# Side-chain replacements in a nanobody against the gedE GST N-terminal domain

A protein surface that combines a helix with an exposed strand poses a double chemical problem: a binder must fit against nonpolar side chains while supplying hydrogen-bond partners for any backbone it covers. The site here was such a surface, on the GST N-terminal domain of the glutathione S-transferase-like protein gedE from Aspergillus terreus. All structures were modeled, and the binding outcomes were predictions drawn from them, not measurements.

Target: LLPIKVWGQGGPNPPRVAIILEELGLPYEFMPIQLSQVKEPEYLAINPNGRLPAIYDPNTDLTLWESGAIVEYLVERYDTAH

Starting nanobody: QVKLQESGGGLVQPGGSLRLSCASSVPVSSYAMIGWYRQAPGKQRELVAGILRDGTPTYADSVKGRFTISRDDAKNTVFLQMNSLTTEDTAVYYCNAGLQSGSALRQYWGQGTQVTVSS

Predicted structure:
């Protein structure tokens, strides 16, 4: 599996999306971004809603945002333990 | 299927101008954002300019005041007018668009067009 990119605010606390990725055993790359930067064009090209978090899954070529949608997508796509 | 096709690149002297075009197979007003990235040899690809769905243009700091992005909905085309070009603008320029469905986005890329600024 190619690593999933995760955009989130950097800091000492792991983002919720990263915790879910670790629980599912999925490789990921954390892409830190400041809240002051979420309305800049570079981030708006990723998430036009201008909010965190967002992911890009290179295995499906899909970009998603909103934590609930991301969690639902990851579990539905990658939770094979059930 | 979404298709993006660039045109208008070429060789130009410093101080000169070029106009790039990106023709889209779907209405350009339907994209969350459509615009231009560029990549010079040995450098990372960088955003140059884009137009949001509401028509708001945005620009990288390095091109503000020199480049103008515009959207022609009737021609289904996005333009990048590049003025006061310098050798630092030499790169392959790619049209890029994001098509949103709910909280998901898919990106589409053109093939690229070379812009070379050389005396």
């Amino acid at each position: 599996l190619l690593p999933i990119k995760v955009w989130g605010q950097g800091g000492p606390n792991p983002p919720r999306v990263a915790i879910i990725l670790e629980e599912l055993g999925l490789p990921y790359e954390f892409m830190p971004i400041q809240l002051s930067q979420v309305k800049e064009p570079e981030y708006l090209a990723i998430n036009p809603n201008g909010r965190l978090p967002a992911i890009y899954d290179p295995n499906t070529d899909l970009t998603l945002w909103e934590s609930g949608a991301i969690v639902e997508y990851l579990v539905e796509r990658y939770d094979t333990a059930h | 299927q979404v298709k993006l096709q660039e045109s208008g690149g070429g060789l130009v002297q410093p101080g000169g101008s070029l106009r790039l075009s990106c023709a889209s197979s779907v209405p350009v007003s339907s994209y969350a954002m459509i615009g231009w990235y560029r990549q010079a040899p040995g450098k990372q690809r960088e955003l140059v300019a884009g137009i949001l769905r509401d028509g708001t243009p945005t620009y990288a700091d390095s091109v503000k005041g020199r480049f103008t992005i515009s959207r022609d909905d009737a021609k289904n085309t996005v333009f990048l007018q590049m003025n006061s070009l310098t050798t630092e603008d030499t790169a392959v320029y790619y049209c890029n668009a994001g098509l949103q469905s709910g909280s998901a986005l898919r990106q589409y890329w053109g093939q690229g067009t070379q812009v070379t600024v050389s005396s």

Numbering runs sequentially along each chain, without an antibody scheme. At the start, the binder's CDR3 lay along the target strand from D61 to W65, while CDR1, CDR2 and framework residue L47 met the helix around target P41 and A45 and the nearby loop residue P48. Each design was compared with the parent sequence, meaning the best one up to that point.

## Design 1: A104V

For this binder, A104V was predicted to hinder binding severely. A104, in CDR3, had only grazed target L62, T63, L64 and W65. Valine offered these residues more nonpolar surface, but no reliable complex emerged to show where it would sit. The starting sequence remained the parent.

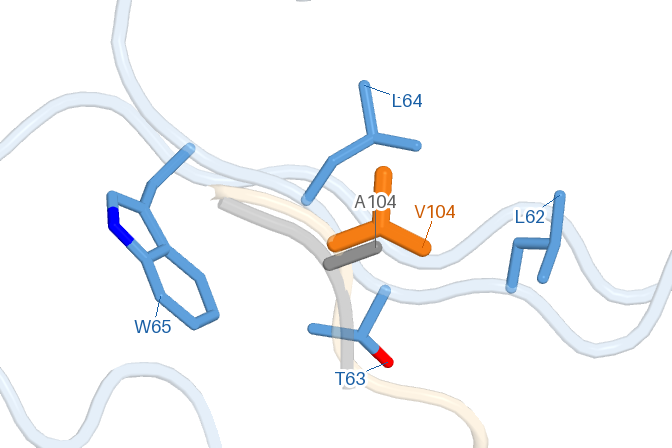
A104V near target L62, T63, L64 and W65, with the old side chain gray, the new one orange and target residues blue. Here and below, any dashes link polar atoms that lie close in one sampled model; some don't hold up in repeat predictions, and the text doesn't count them.

## Design 2: G102H and A104H

G102H and A104H together yielded a much looser predicted binder. Both put an imidazole ring in place of a small CDR3 residue near the target strand, where G102 had just brushed W65. The model found no convincing arrangement, and neither histidine could be blamed separately.

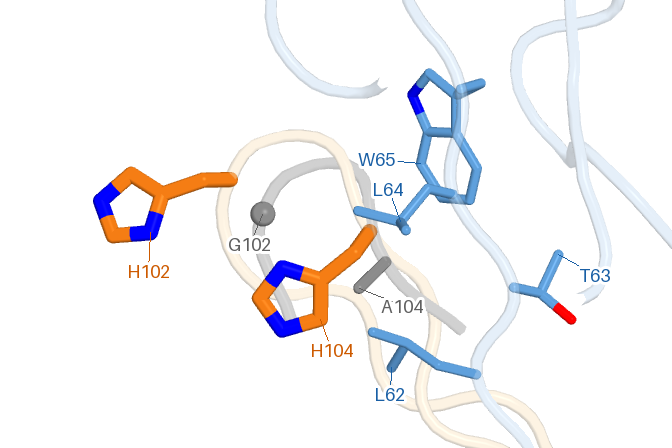
G102H and A104H near target L62, T63, L64 and W65.

## Design 3: M33F and A104V

Relative to the parent sequence, M33F with A104V made the modeled interaction far weaker. In CDR1, M33 had rested against target A45, and the rigid phenylalanine could not be placed with confidence. Since A104V alone had a similar outcome, this revealed little about F33.

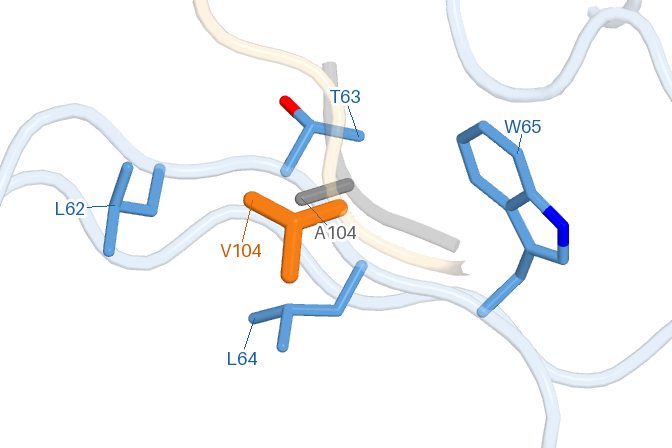
A104V beside target L62, T63, L64 and W65.

## Design 4: A104G

The A104G variant was expected to bind far more weakly than the parent sequence. Glycine removed the methyl group near target L62 to W65 and freed the backbone, and the binding mode became uncertain. Excess bulk alone therefore seemed unable to explain this position's sensitivity.

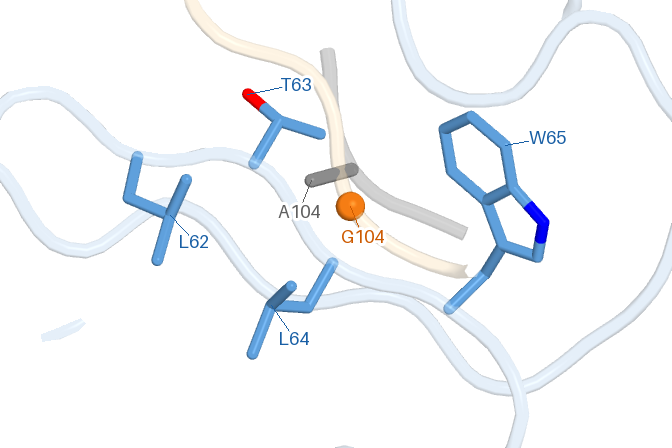
A104G beside target L62, T63, L64 and W65.

## Design 5: L105R

The computation for L105R gave much weaker binding. In CDR3, L105 had nestled against target P48, T63 and W65 while its backbone hydrogen-bonded to that of T63. No dependable complex formed with arginine, whose charge probably suited the proline and tryptophan surroundings poorly.

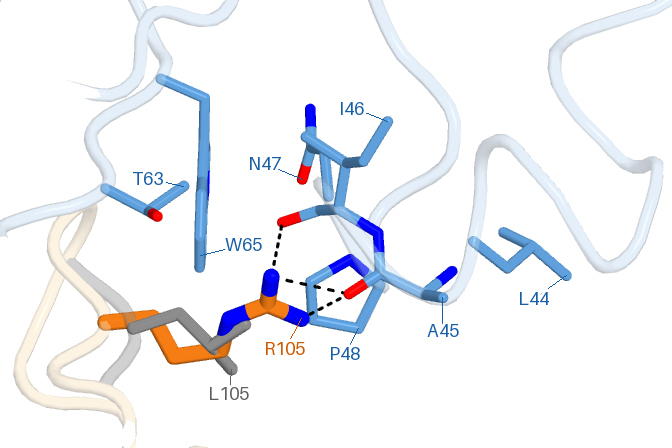
L105R among target L44 to P48, T63 and W65.

## Design 6: A104F

A104F was predicted to hinder binding greatly. An aromatic ring might have extended alanine's faint contact with target L62 and L64, but the model could not settle on a complex. Smaller and larger residues had now both fared badly here, for reasons the contacts did not reveal.

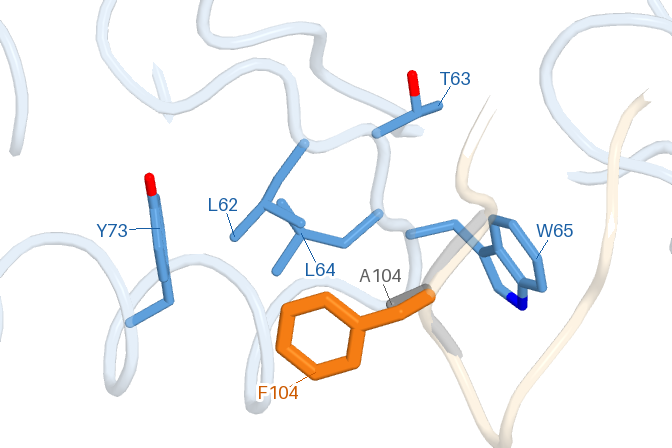
A104F near target L62 to W65 and Y73.

## Design 7: A104N and L105Q

Applied together, A104N and L105Q yielded a far looser binder in the model. Polar amides replaced adjacent nonpolar CDR3 side chains, including the leucine against target P48 and W65. Covering an amide without a hydrogen-bond partner is costly, which may explain why no credible complex appeared.

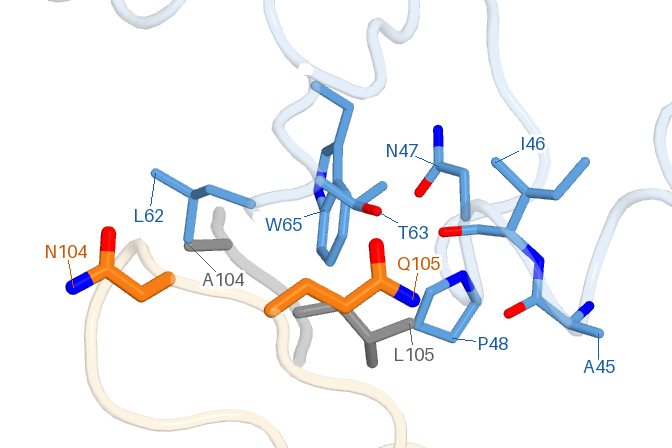
A104N and L105Q, overlaid on the parent's pose, near target A45 to P48, L62, T63 and W65.

## Design 8: A104D and L105Y

Compared with the parent sequence, A104D with L105Y made the predicted interaction much weaker. Aspartate introduced a charge near the target's strand leucines, and tyrosine put a large ring where L105 had fitted. Either could have left the binding mode unresolved.

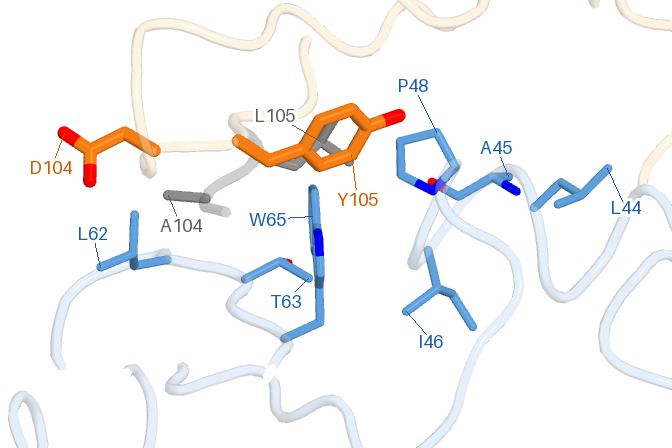
A104D and L105Y, overlaid on the parent's pose, near target L44, A45, I46, P48, L62, T63 and W65.

## Design 9: L52D and R106S

The variant carrying L52D and R106S was expected to bind far more weakly than its parent. R106, in CDR3, had hydrogen-bonded to the backbone of target T60 and D61 and lain against L62, a reach serine lacks. In CDR2, L52D placed a charge near target L44, which leucine had skimmed. No trustworthy complex emerged, and the starting sequence stayed the parent.

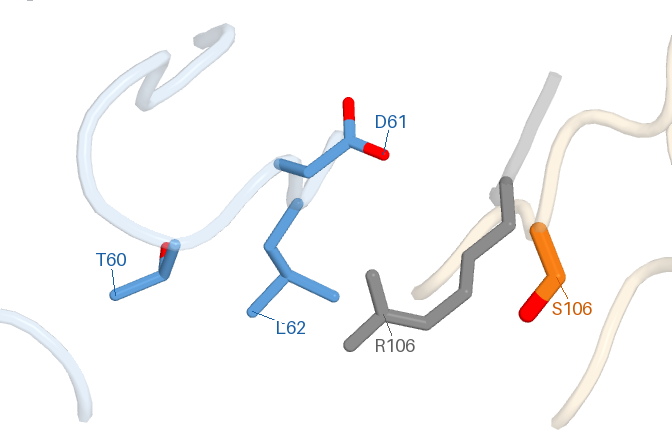
R106S beside target T60, D61 and L62.

## Design 10: Q107R

Q107R produced tighter computed binding. In CDR3, Q107 had hydrogen-bonded to the backbone of target A45. The longer arginine instead lay against target Y56 and hydrogen-bonded to T63, while its backbone paired with that of D61, plausibly securing more of the loop along the strand.

Elsewhere, binder L52 gained contact with target P41, L44 and A45. Binder L47 left P41 and E42, and binder S103 lost a hydrogen bond to the W65 backbone. The benefit may thus have involved a wider shift. Q107R was carried forward.

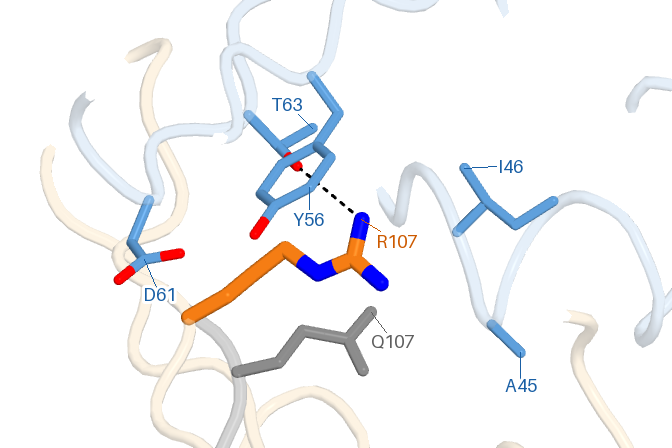
Q107R with target A45, I46, Y56, D61 and T63.

## Design 11: R107P

In the new parent, R107P was predicted to hinder binding. Proline touched target D61, but the Y56 contact and the hydrogen bonds to D61 and T63 disappeared, and binder R106 left target L62. Proline has neither a backbone NH nor side-chain donors, which probably accounted for the loss. R107 stayed.

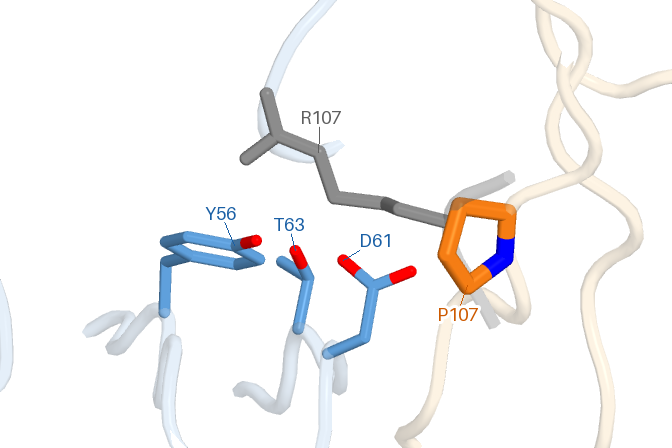
R107P with target Y56, D61 and T63.

## Design 12: A32G and M33F

A32G and M33F, applied to this parent, yielded a tighter predicted binder. In CDR1, glycine gave up most of alanine's contact with target P48, while F33 covered L44 as well as A45, a nonpolar helix surface suited to a phenyl ring.

Binder L47 gained target P41 and A45, and binder S103 recovered its bond to the W65 backbone. Binder L52 released P41 and A45, and binder T56 released P41. Glycine may have made room for the ring, but neither replacement was tested alone. Both entered the parent sequence.

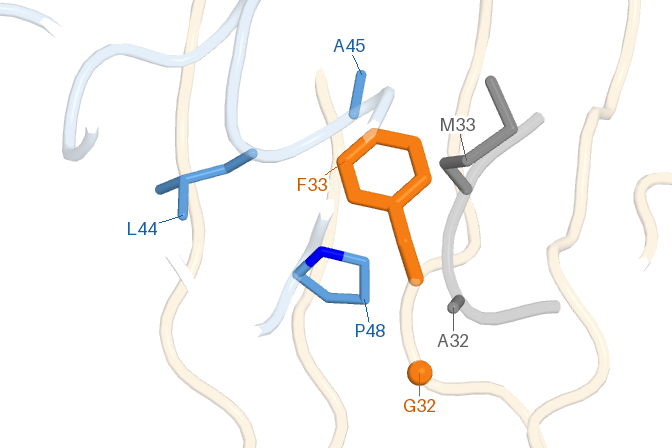
A32G and M33F with target L44, A45 and P48.

## Design 13: A104V

Relative to the updated parent, A104V made the modeled interaction neither clearly stronger nor weaker. A104 by now rested on target L62, and valine reached L64 too, but binder R106 lost its hydrogen bond to the D61 backbone. These effects may have canceled, and the replacement was not kept. Its contrast with design 1 suggested that tolerance here depended on the rest of the binder.

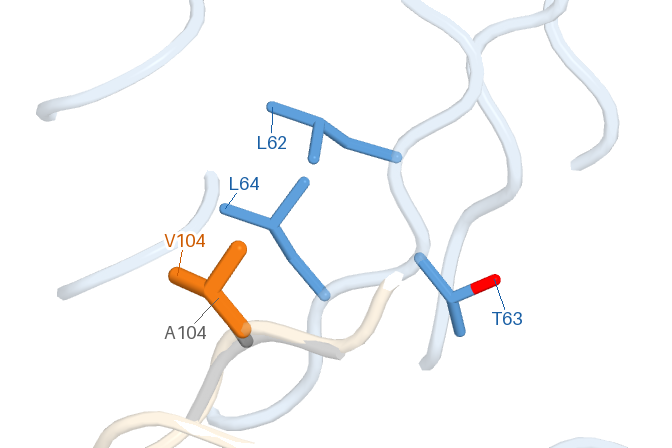
A104V with target L62, T63 and L64.

## Design 14: G102P

The G102P variant was expected to bind far more weakly than the parent sequence, and it had no reliable bound position. G102 had made only glancing contact with target W65, so lost packing was an unlikely cause. CDR3 may have needed a backbone shape that glycine allowed and proline did not.

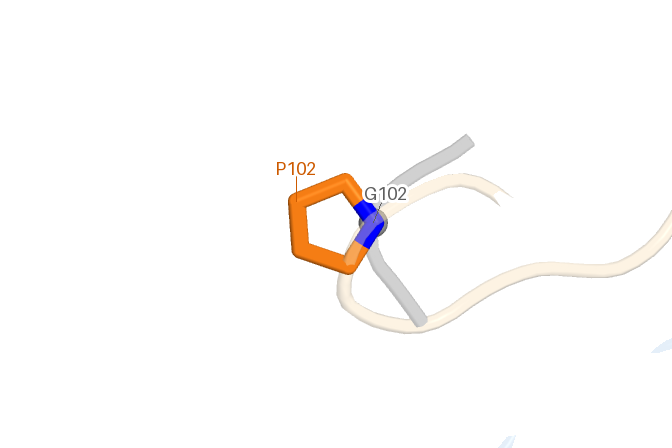
G102P, with no target residue close enough to be drawn.

## Design 15: T58G and L105N

The computation for T58G with L105N gave weaker binding. N105 kept the backbone bond to target T63 and the contact with W65, but lost leucine's packing against P48 and T63. In CDR2, G58 surrendered most of threonine's contact with target P41.

Binder L47 exchanged target A45 for E42, and binder R107 lost a bond it had by then formed to the A45 backbone. Poorer nonpolar filling at 105 was a plausible, unisolated cause. Neither replacement was kept.

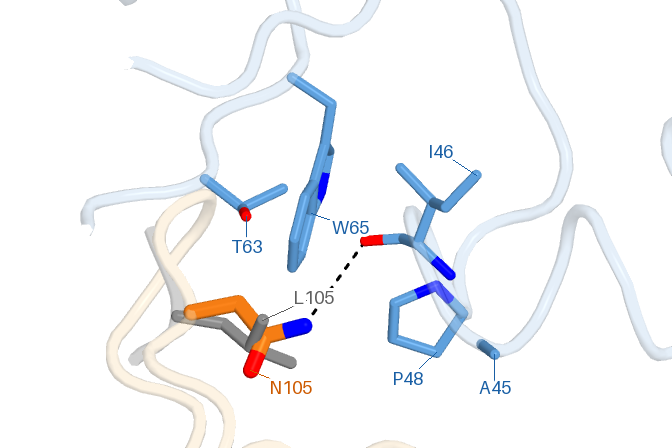
L105N with target A45, I46, P48, T63 and W65.

## Design 16: L52F and G102R

L52F with G102R was predicted to hinder binding severely. A ring replaced the CDR2 leucine that lay against target L44, and a long charged side chain replaced the CDR3 glycine. No convincing complex remained. This fitted a preference for glycine at 102, although crowding at 52 was also possible.

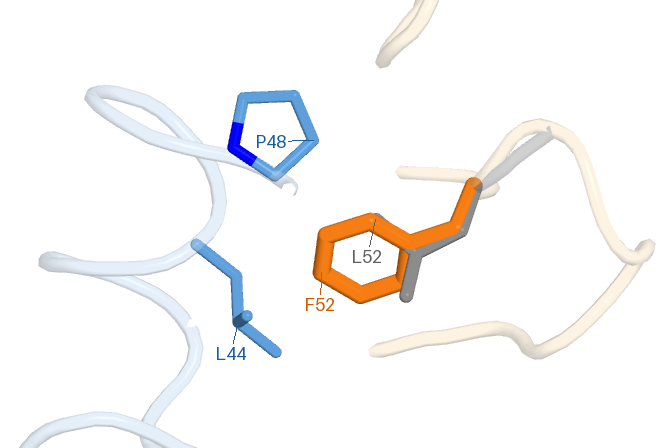
L52F, overlaid on the parent's pose, with target L44 and P48.

## Design 17: G32L and L105V

G32L and L105V yielded a much looser binder in the model, with no well-defined placement. Leucine added CDR1 bulk beside target P48, while valine shortened the CDR3 side chain spanning P48, T63 and W65. Both were nonpolar, so shape seemed the likelier problem. The parent was unchanged.

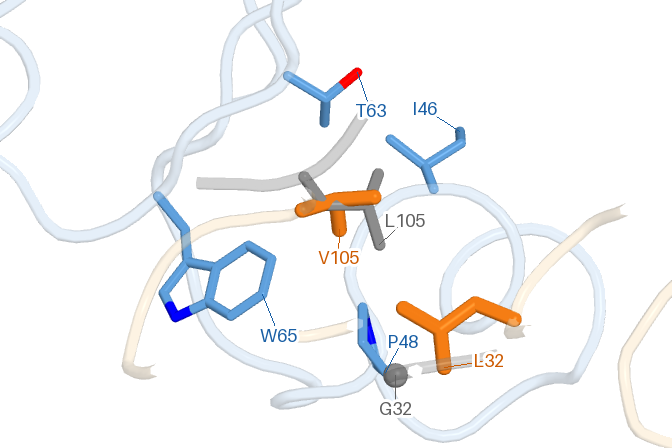
G32L and L105V with target I46, P48, T63 and W65.

## Design 18: T58G and A104V

Relative to the parent sequence, T58G with A104V made the predicted interaction stronger. As in design 13, V104 met target L62 and L64, and binder R106 lost its bond to D61. G58 largely withdrew from target P41, and binder L47 gained target E42.

Because A104V alone had been about neutral in this parent, T58G appeared to make the difference, at least alongside valine. Trimming the threonine may have let the framework settle against the helix. Both replacements were carried forward.

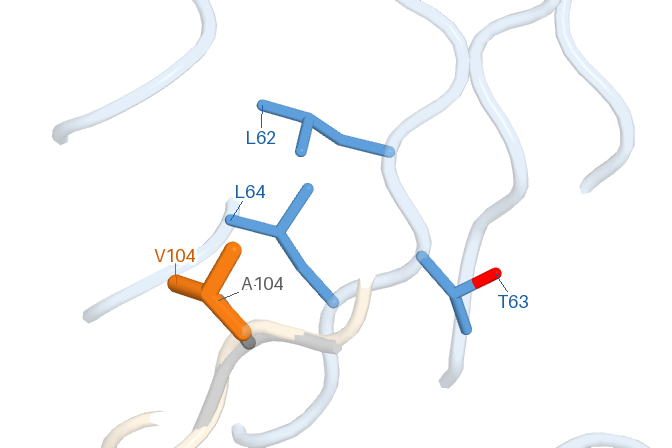
A104V against target L62, T63 and L64.

## Design 19: F33R and S103D

The variant with F33R and S103D was expected to bind far more weakly than its parent. F33 had covered target A45, while S103, in CDR3, had lain against W65 and hydrogen-bonded to its backbone through both main chain and side chain. Arginine brought charge to a nonpolar patch, and aspartate replaced a hydroxyl donor with a negative charge near target E66. Either might explain why no reliable complex was found, and both were dropped.

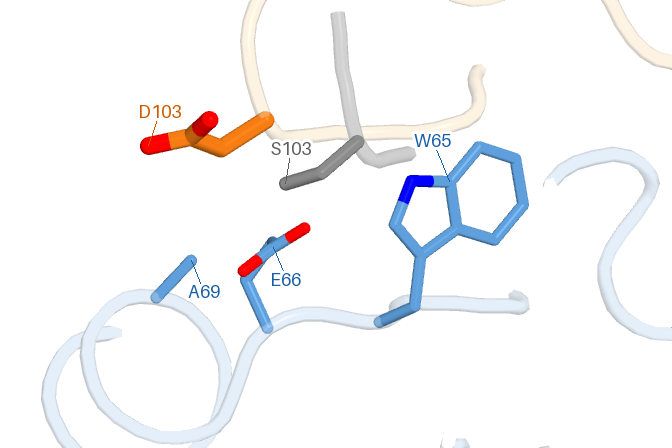
S103D with target W65, E66 and A69.

## What the predictions favored at this site

The best sequence was design 18, carrying A32G, M33F, T58G, A104V and Q107R. It was predicted to bind far better than the starting nanobody, with a confidently modeled interface.

Final nanobody: QVKLQESGGGLVQPGGSLRLSCASSVPVSSYGFIGWYRQAPGKQRELVAGILRDGTPGYADSVKGRFTISRDDAKNTVFLQMNSLTTEDTAVYYCNAGLQSGSVLRRYWGQGTQVTVSS

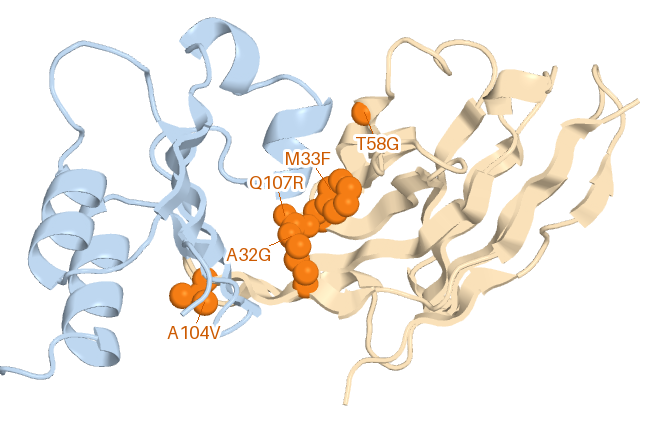
The final complex, with the target pale blue, the binder pale orange and side chains that differ from the start as orange spheres.

Along the target strand, the predictions favored a CDR3 that paired backbone to backbone, S103 with target W65 and L105 with target T63, while binder Q100 also rested on W65. Leucine at 105, spanning target P48, T63 and W65, was present in every improved design. Position 104 suited alanine or, in the later background, valine against target L62 and L64. Long hydrogen-bond donors suited 106 and 107: R106 bonded to the target T60 backbone, and R107, whose partners shifted between models, ended on the backbone of A45 and I46.

Over the helix and adjoining loop, the models favored nonpolar coverage: binder F33 on target A45, L47 on P41, E42 and A45, and L52 on L44 and P48. Glycine accompanied gains at 32 and 58, each time with another replacement.

The predictions argued against proline at 102 or 107, glycine or large rings at 104 in the starting background, and arginine at 105. Paired replacements also cautioned against other changes at 102 and 105, bulk at 32, shortening R106, and charges at 33, 52, 103 or 104.